# A minibinder against the S23 ribosomal protein

A cysteine sits in the middle of this binding site, with leucines and tyrosines nearby and charged side chains around them. The site is helical, and it belongs to the S23 ribosomal protein from the Terrabacteria group.

Target sequence: MQDRGFESLDFYQDSLKLLKAAYRLANSLPGCERYNLSDQLRRAACSVLLNIAEGYGRYHYLDRLRFMYIARGSLTETKSAFIIAESLGYCNTEQLNWVSQLKDRIEKGLNGYCRFIRSQQQGKEEYGTRLSD

Starting minibinder: YLPPEDDEELDKIFDKHWDKMVEVLGIENSPELREALKDLFKQLAHALNDDDYDWQWVPDFRKEHPDIDLQPVFDNFFSMLDDAKRENQ

Computed backbone of the complex, before any changes:
Amino acid sequence: MQDRGFESLDFYQDSLKLLKAAYRLANSLPGCERYNLSDQLRRAACSVLLNIAEGYGRYHYLDRLRFMYIARGSLTETKSAFIIAESLGYCNTEQLNWVSQLKDRIEKGLNGYCRFIRSQQQGKEEYGTRLSD
Amino acid sequence: YLPPEDDEELDKIFDKHWDKMVEVLGIENSPELREALKDLFKQLAHALNDDDYDWQWVPDFRKEHPDIDLQPVFDNFFSMLDDAKRENQ
């Protein structure tokens, strides 16, 4: 029932904040990182947003869950890129901590949305579905 | 650095890179797809600049163009913005 609610909007907005942070860091890196860490930051953070949006547009609840799980993987990749950036001196520990807290908020929102999707089981009909599907 | 806010500037950036985007992504060079991707590009730029932009822009595009893989499209959009940034430096 809260598919269109405040909770759903919040994790979308937080994912966009993550993309903005990744975009800004990527643009601040030296030219040698243009096709390396800068590309990874933008690609991984964008993947979070694109997979949330893809699942949001799907009808069958198992399809929606699949894309939400992919988004969670991309979220972890984005944090890993910030860890690498911090270890190389491209951002400081305060920036990494802020991104880590943001990632945790997004993940909590995604997990809550996944629980909602599982409870509604939209599109579950006479169709026989194995759990692995 | 943030993307340009001016739609005319964004149009110029997109139009400058359209032929290469068609070649690199192997997409159809049609007026309809060009306009849809230009709109998507501008929406990305606005979302990066504005806190409360509409969340429906990606699902709506996916419904109209289900065969287009958006990850390489958005990777290309970031490259366009990066090229524009470097030209202004």

Every structure and effect here is a computed prediction of the binding interface, not a measurement. Each round changes one binder residue in the best design so far, called the reference.

## The central loop and flanking helices

Round 1. Asp54, in the binder's central loop, has no lasting contact with the target. With Asp54 to Asn, would the binder hold on more firmly?

Result: No, far less firmly, by prediction. The variant cannot be placed reliably on the target. Contacts do not explain this, though the aspartate may help shape the loop.

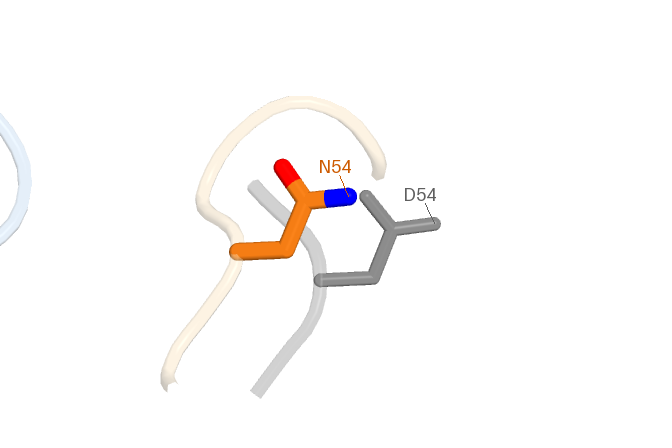
Asp54 to Asn on the reference pose, with the old side chain gray, the new one orange, and no target residue (blue in other close-ups) near enough to draw. Here and below, any dashes link polar atoms that lie close in one sampled model; the text counts only contacts that most of the models share.

Round 2. Asp82, in helix 4, forms a salt bridge with the target's Arg34. Is binding diminished by Asp82 to Gln?

Result: Yes, predicted binding is greatly diminished, and no dependable pose emerges. Glutamine can hydrogen-bond, but it lacks the negative charge that probably holds this arginine.

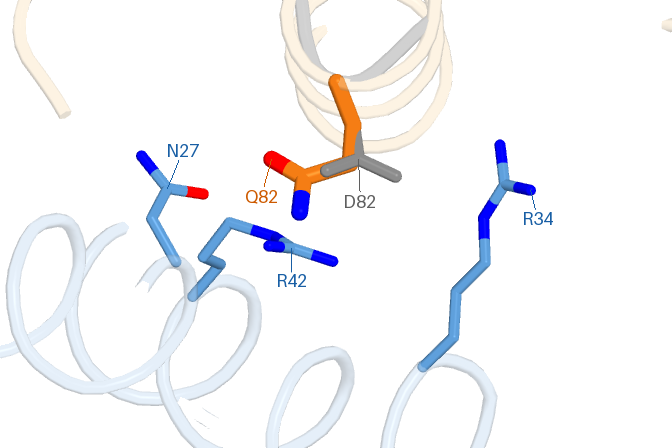
Asp82 to Gln on the reference pose, with the target's Asn27, Arg34 and Arg42.

Round 3. Leu44, in helix 2, grazes the target's Leu19. How does Leu44 to Val compare with the reference?

Result: It is predicted to underperform. Valine makes no lasting contact, and the binder's Leu81 leaves the target's Tyr23. The shorter, branched side chain may shift how the binder's helices sit together.

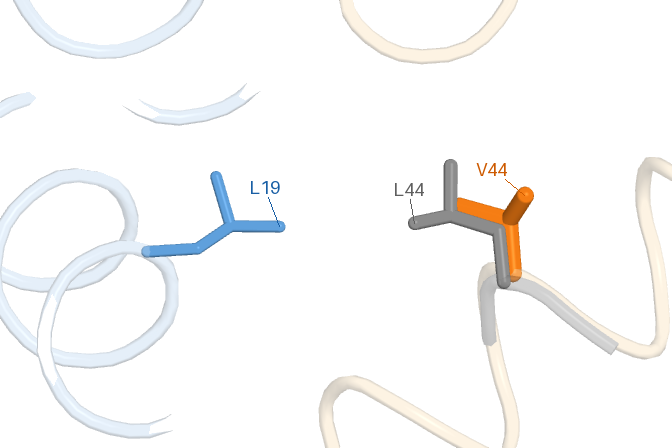
Leu44 to Val, with the target's Leu19.

## The hydrophobic centre

Round 4. Phe78, in helix 4, rests against the target's Tyr23, Arg42 and Cys46. Would Phe78 to Tyr tighten or loosen the grip?

Result: Loosen it greatly, in the prediction, leaving the binder's position uncertain. Tyrosine adds only a hydroxyl, which may find neither room nor a hydrogen-bond partner here.

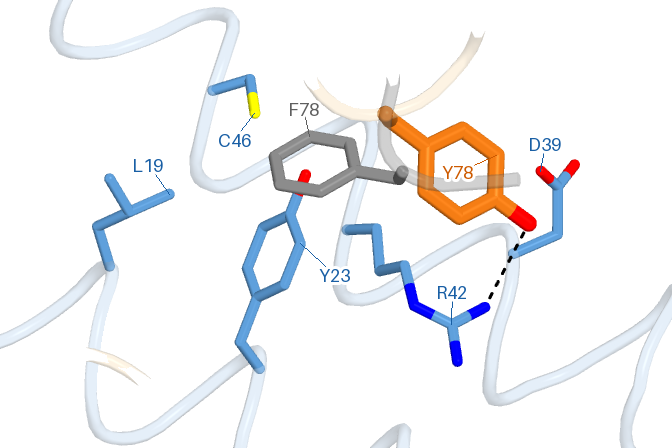
Phe78 to Tyr, with the target's Leu19, Tyr23, Asp39, Arg42 and Cys46.

Round 5. Val58, in helix 3, lies against the target's Leu50 and Ala53. What does Val58 to Met do to binding?

Result: It sharply erodes predicted binding, and no convincing complex forms. Methionine is also nonpolar, so its length and shape are the likelier problem.

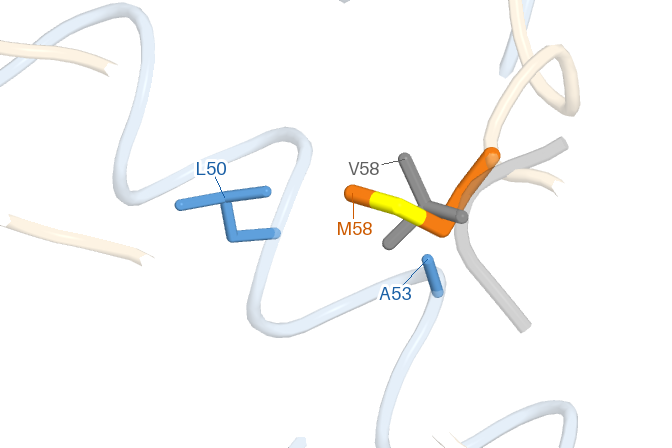
Val58 to Met on the reference pose, with the target's Leu50 and Ala53.

Round 6. Phe74, in helix 4, covers the target's Cys46 and Leu50. How does Phe74 to Leu alter the interaction?

Result: The modelled interaction is greatly diminished, with no trustworthy pose. Leucine probably cannot reproduce the fit of the broad, flat ring.

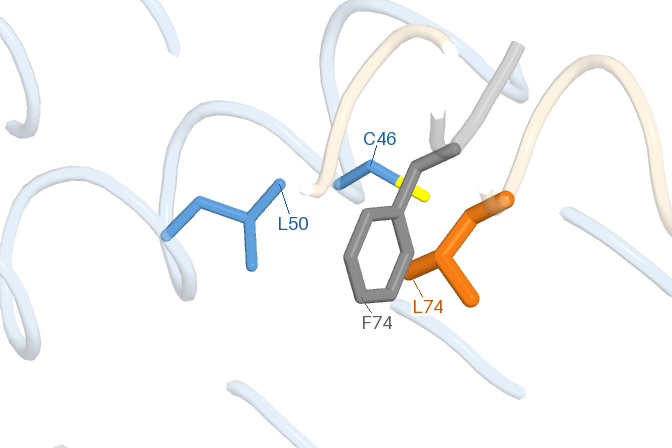
Phe74 to Leu, with the target's Cys46 and Leu50.

Round 7. Leu70, in helix 4, also meets the target's Leu50. Would Leu70 to Tyr make the binder hold more firmly?

Result: No, about as firmly as before, by prediction, so leucine stays. Tyrosine only brushes Leu50, while the binder's Pro59 reaches the target's Tyr56 and its Arg62 moves away from the target's like-charged Arg58. These shifts may offset one another.

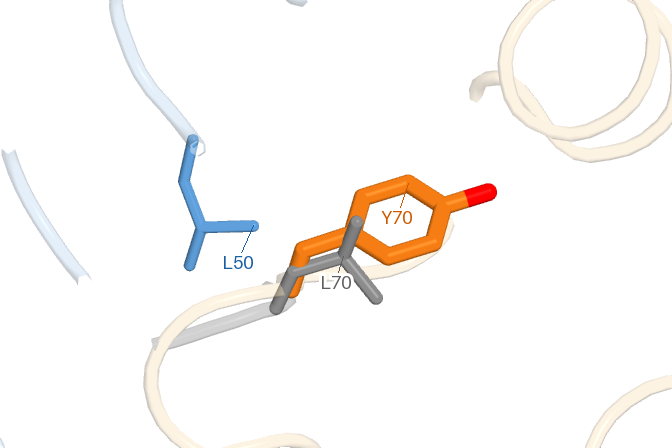
Leu70 to Tyr, with the target's Leu50.

## The rim of the site

Round 8. Asp82 pairs with the target's Arg34. Is binding diminished by Asp82 to Leu?

Result: Yes, severely, according to the prediction, which finds no settled pose. Both a polar and a nonpolar replacement have now lost, pointing to the missing charge.

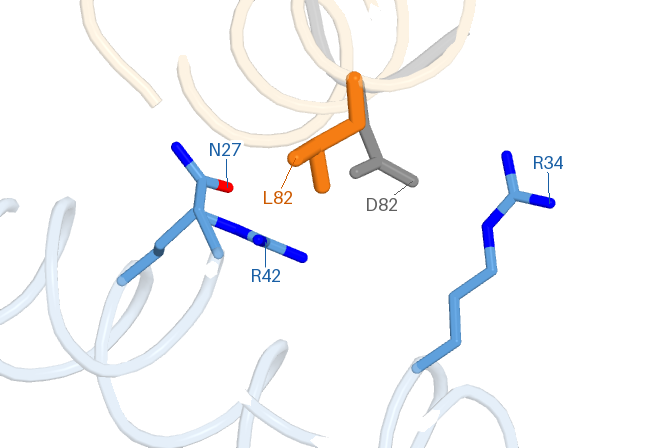
Asp82 to Leu on the reference pose, with the target's Asn27, Arg34 and Arg42.

Round 9. Pro3, in the binder's N-terminal loop, leans on the target's Tyr23. How does Pro3 to Asn compare with the reference?

Result: It is predicted to underperform badly, without a reliable placement. Proline stiffens a loop and sits well against aromatic rings, and asparagine probably gives up both advantages.

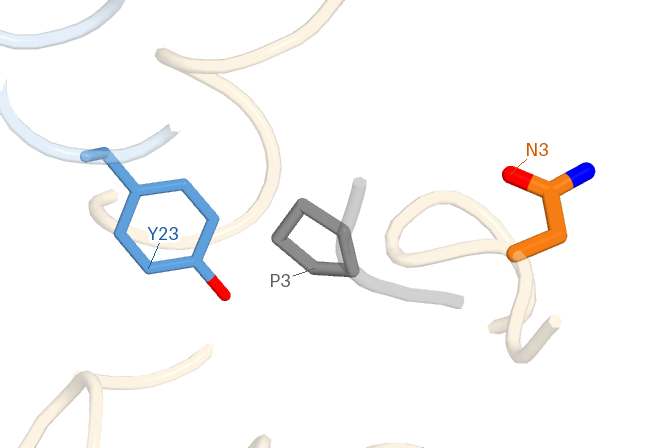
Pro3 to Asn on the reference pose, with the target's Tyr23.

Round 10. Ala47, in helix 2, lightly touches the target's Leu16 and Lys20. Would Ala47 to Glu tighten or loosen the grip?

Result: The computed grip loosens greatly, and the pose becomes uncertain. Glutamate could in principle pair with the lysine, but it may simply not fit.

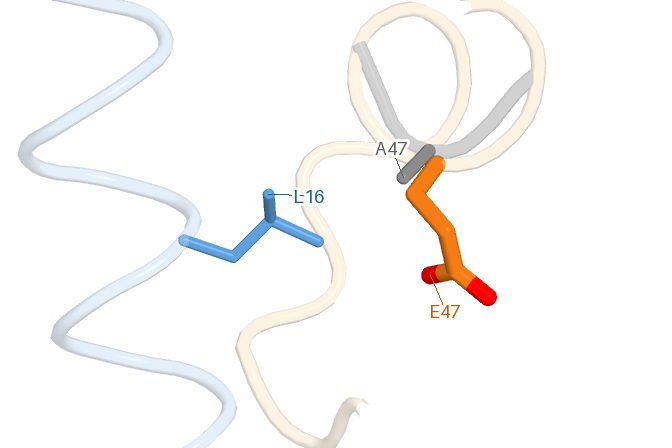
Ala47 to Glu on the reference pose, with the target's Leu16.

Round 11. Asp52, in the central loop, keeps no regular contact with the target. What does Asp52 to Asn do to binding?

Result: It leaves predicted binding about as it is, and the change is not kept. Asparagine skims the target's Lys20, and the binder's Asp51 gains a salt bridge to the target's Arg24. Charge at position 52 seems dispensable.

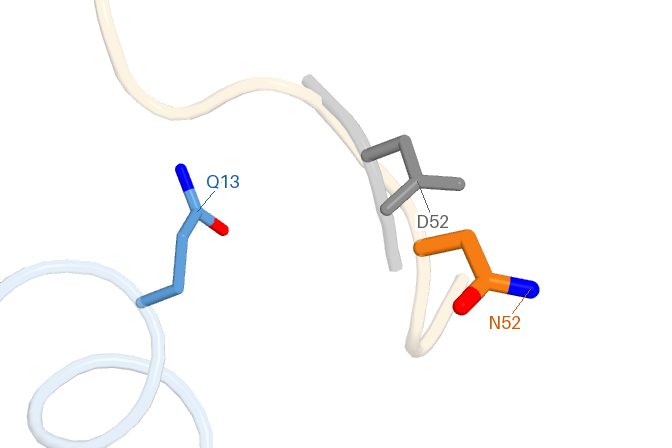
Asp52 to Asn, with the target's Gln13.

Round 12. Leu2, in the N-terminal loop, just reaches the target's Tyr23 and Arg24. How does Leu2 to Asn alter the interaction?

Result: The modelled interaction is essentially unaltered, and the reference stands. Asparagine keeps the same light contacts, suggesting a tolerant position. The binder's Asp50 and Gln71 lose hydrogen bonds to the target's Lys20 and Arg43, respectively, at little apparent cost.

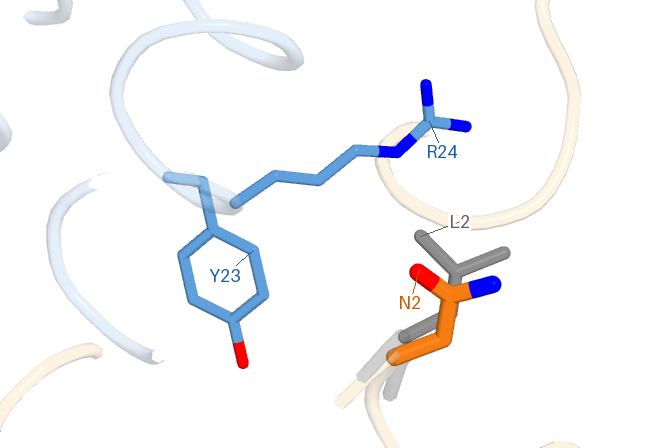
Leu2 to Asn, with the target's Tyr23 and Arg24.

## Helix 4 and the central loop

Round 13. Phe74 lies over the target's Cys46 and Leu50. With Phe74 to Tyr, would the binder hold on more firmly?

Result: No, far less firmly, by prediction, and no credible pose is found. With leucine also losing, this spot seems to need the ring's shape without a polar tip.

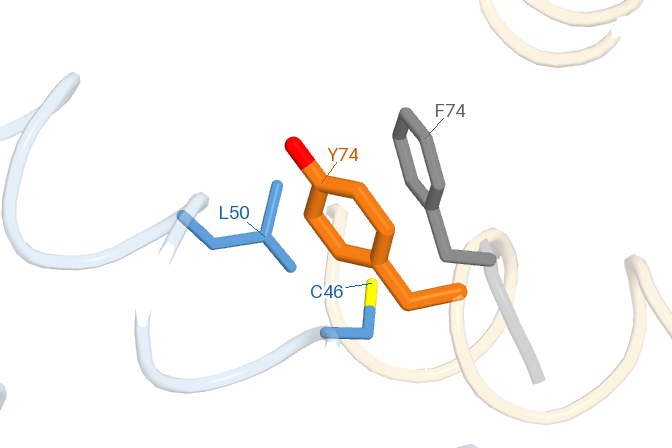
Phe74 to Tyr on the reference pose, with the target's Cys46 and Leu50.

Round 14. Trp55, in the central loop, spreads across the target's Tyr12, Gln13, Leu16 and Leu49. Is binding diminished by Trp55 to Ala?

Result: No, predicted binding is enhanced, and this becomes the reference. Alanine nestles against Tyr12 and hydrogen-bonds to it through its backbone. The bulky tryptophan may have kept the loop from settling, so touching more of the target is not always an advantage.

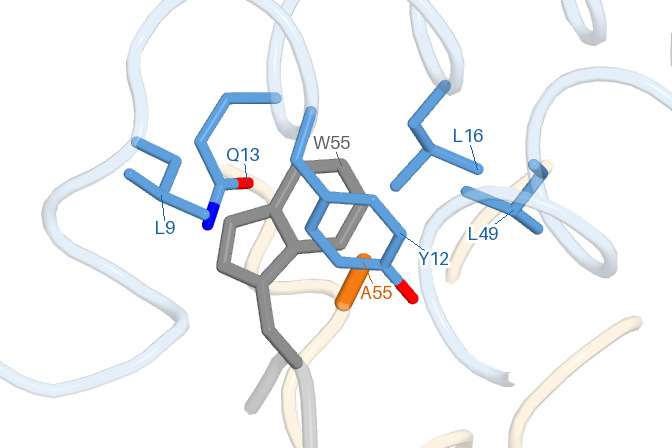
Trp55 to Ala, with the target's Leu9, Tyr12, Gln13, Leu16 and Leu49.

Round 15. Asp75, in helix 4, lies against the target's Arg43 and forms a salt bridge with it. How does Asp75 to Met compare with the reference?

Result: It is predicted to outperform the reference, and joins Ala55 in the new one. Methionine keeps the contact without the bridge, probably using the arginine's nonpolar stem. Elsewhere, the binder's Asp54 hydrogen-bonds to the target's Gln13, Ala55 reaches the target's Leu16, and Pro59 trades the target's Phe6 for Tyr12. The binder's Gln71 leaves the target's Leu50. Some of the gain may come from this resettling.

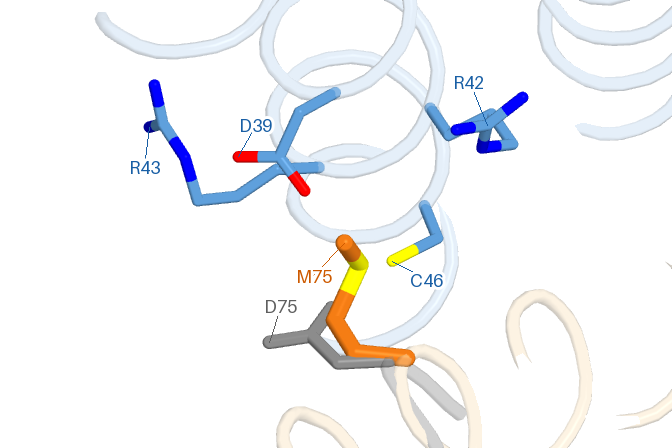
Asp75 to Met, with the target's Asp39, Arg42, Arg43 and Cys46.

## Around the target's Tyr23, Leu16 and Leu50

Round 16. Pro3 still rests on the target's Tyr23. In this reference, would Pro3 to Asn tighten or loosen the grip?

Result: Loosen it, by prediction, though less drastically than in round 9. Asparagine makes no lasting contact, and the binder's Asp51 loses a backbone hydrogen bond to the target's Lys20. Again the proline ring appears useful.

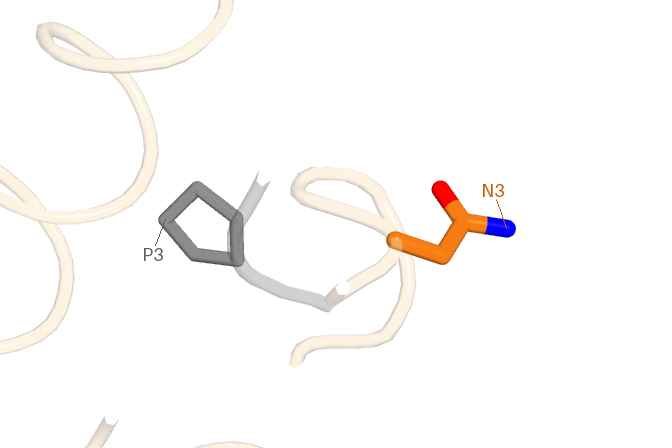
Pro3 to Asn, with the old binder overlaid on the new pose and no target residue near enough to draw.

Round 17. Leu70 sits against the target's Leu50. What does Leu70 to Val do to binding?

Result: It erodes predicted binding. Valine still meets Leu50, but the binder's Asp51 loses its backbone bond to the target's Lys20, and Arg62 no longer lies snugly against the target's Glu54. Since tyrosine was tolerated with less contact, touching Leu50 cannot explain this. Valine's smaller size or poorer fit in a helix might.

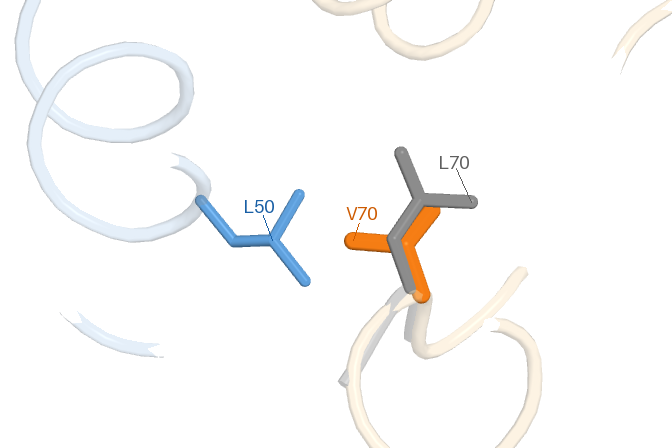
Leu70 to Val, with the target's Leu50.

Round 18. Ala47 now sits firmly against the target's Leu16. How does Ala47 to Gln alter the interaction?

Result: The modelled interaction is greatly diminished. Glutamine keeps that contact, but the binder's Asp50 and Asp51 lose backbone hydrogen bonds to the target's Lys20, and Asp51 loses its salt bridge to the target's Arg24. Glutamate also lost heavily, so bulk is a likelier cause than charge.

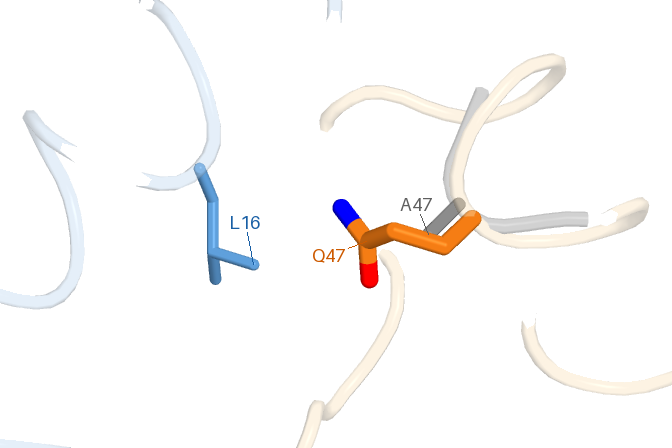
Ala47 to Gln, with the target's Leu16.

Round 19. Arg62, in helix 3, lies against the target's Glu54 in a salt bridge, but is also near the target's positive Arg58. With Arg62 to Met, would the binder hold on more firmly?

Result: Yes, more firmly, by prediction, and the change is kept. Methionine spans the target's Leu50, Ala53 and Glu54, although the binder's Asp51 loses its backbone bond to the target's Lys20. Added nonpolar contact and relief from repulsion probably outweigh the lost bridge.

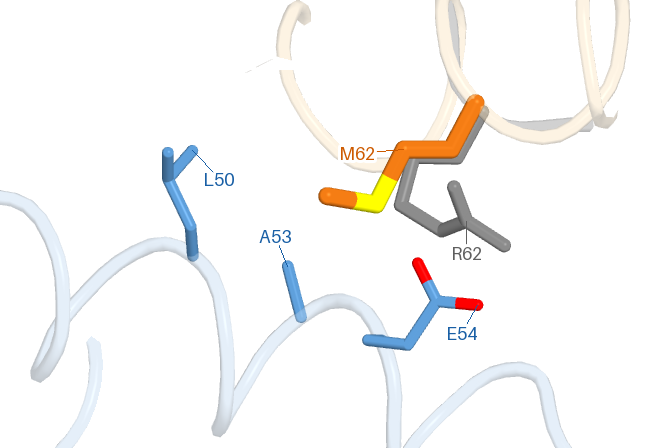
Arg62 to Met, with the target's Leu50, Ala53 and Glu54.

## The whole interface

The best design carries Trp55 to Ala, Asp75 to Met and Arg62 to Met. It is predicted to bind far better than the starting design, with a confidently modelled interface.

Final minibinder: YLPPEDDEELDKIFDKHWDKMVEVLGIENSPELREALKDLFKQLAHALNDDDYDAQWVPDFMKEHPDIDLQPVFMNFFSMLDDAKRENQ

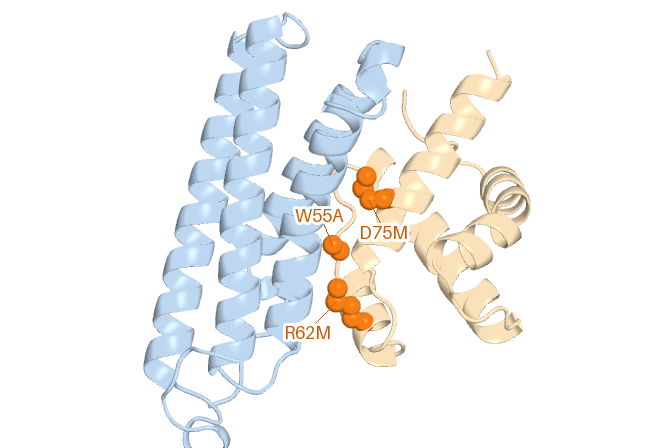
The final complex, with the target pale blue, the binder pale orange and the changed side chains as orange spheres.

What does this target want from a binder? At the centre, the predictions favor phenylalanine at binder positions 74 and 78, covering the target's Cys46 and its neighbours Leu50 and Tyr23. They disfavor tyrosine at either position and leucine at 74. Around these rings, they favor Pro3 against the target's Tyr23, leucine over valine at 44 and 70, and compact side chains at 47, 55 and 58, where bulkier ones fare worse.

Charge has to be judged site by site. The predictions favor keeping the binder's Asp82 opposite the target's Arg34, and keeping Asp54 for reasons the contacts leave unclear. At binder positions 62 and 75, they prefer methionine to the original salt bridges, lying along the target's Leu50, Ala53 and Glu54 and along its Arg42 and Arg43, respectively.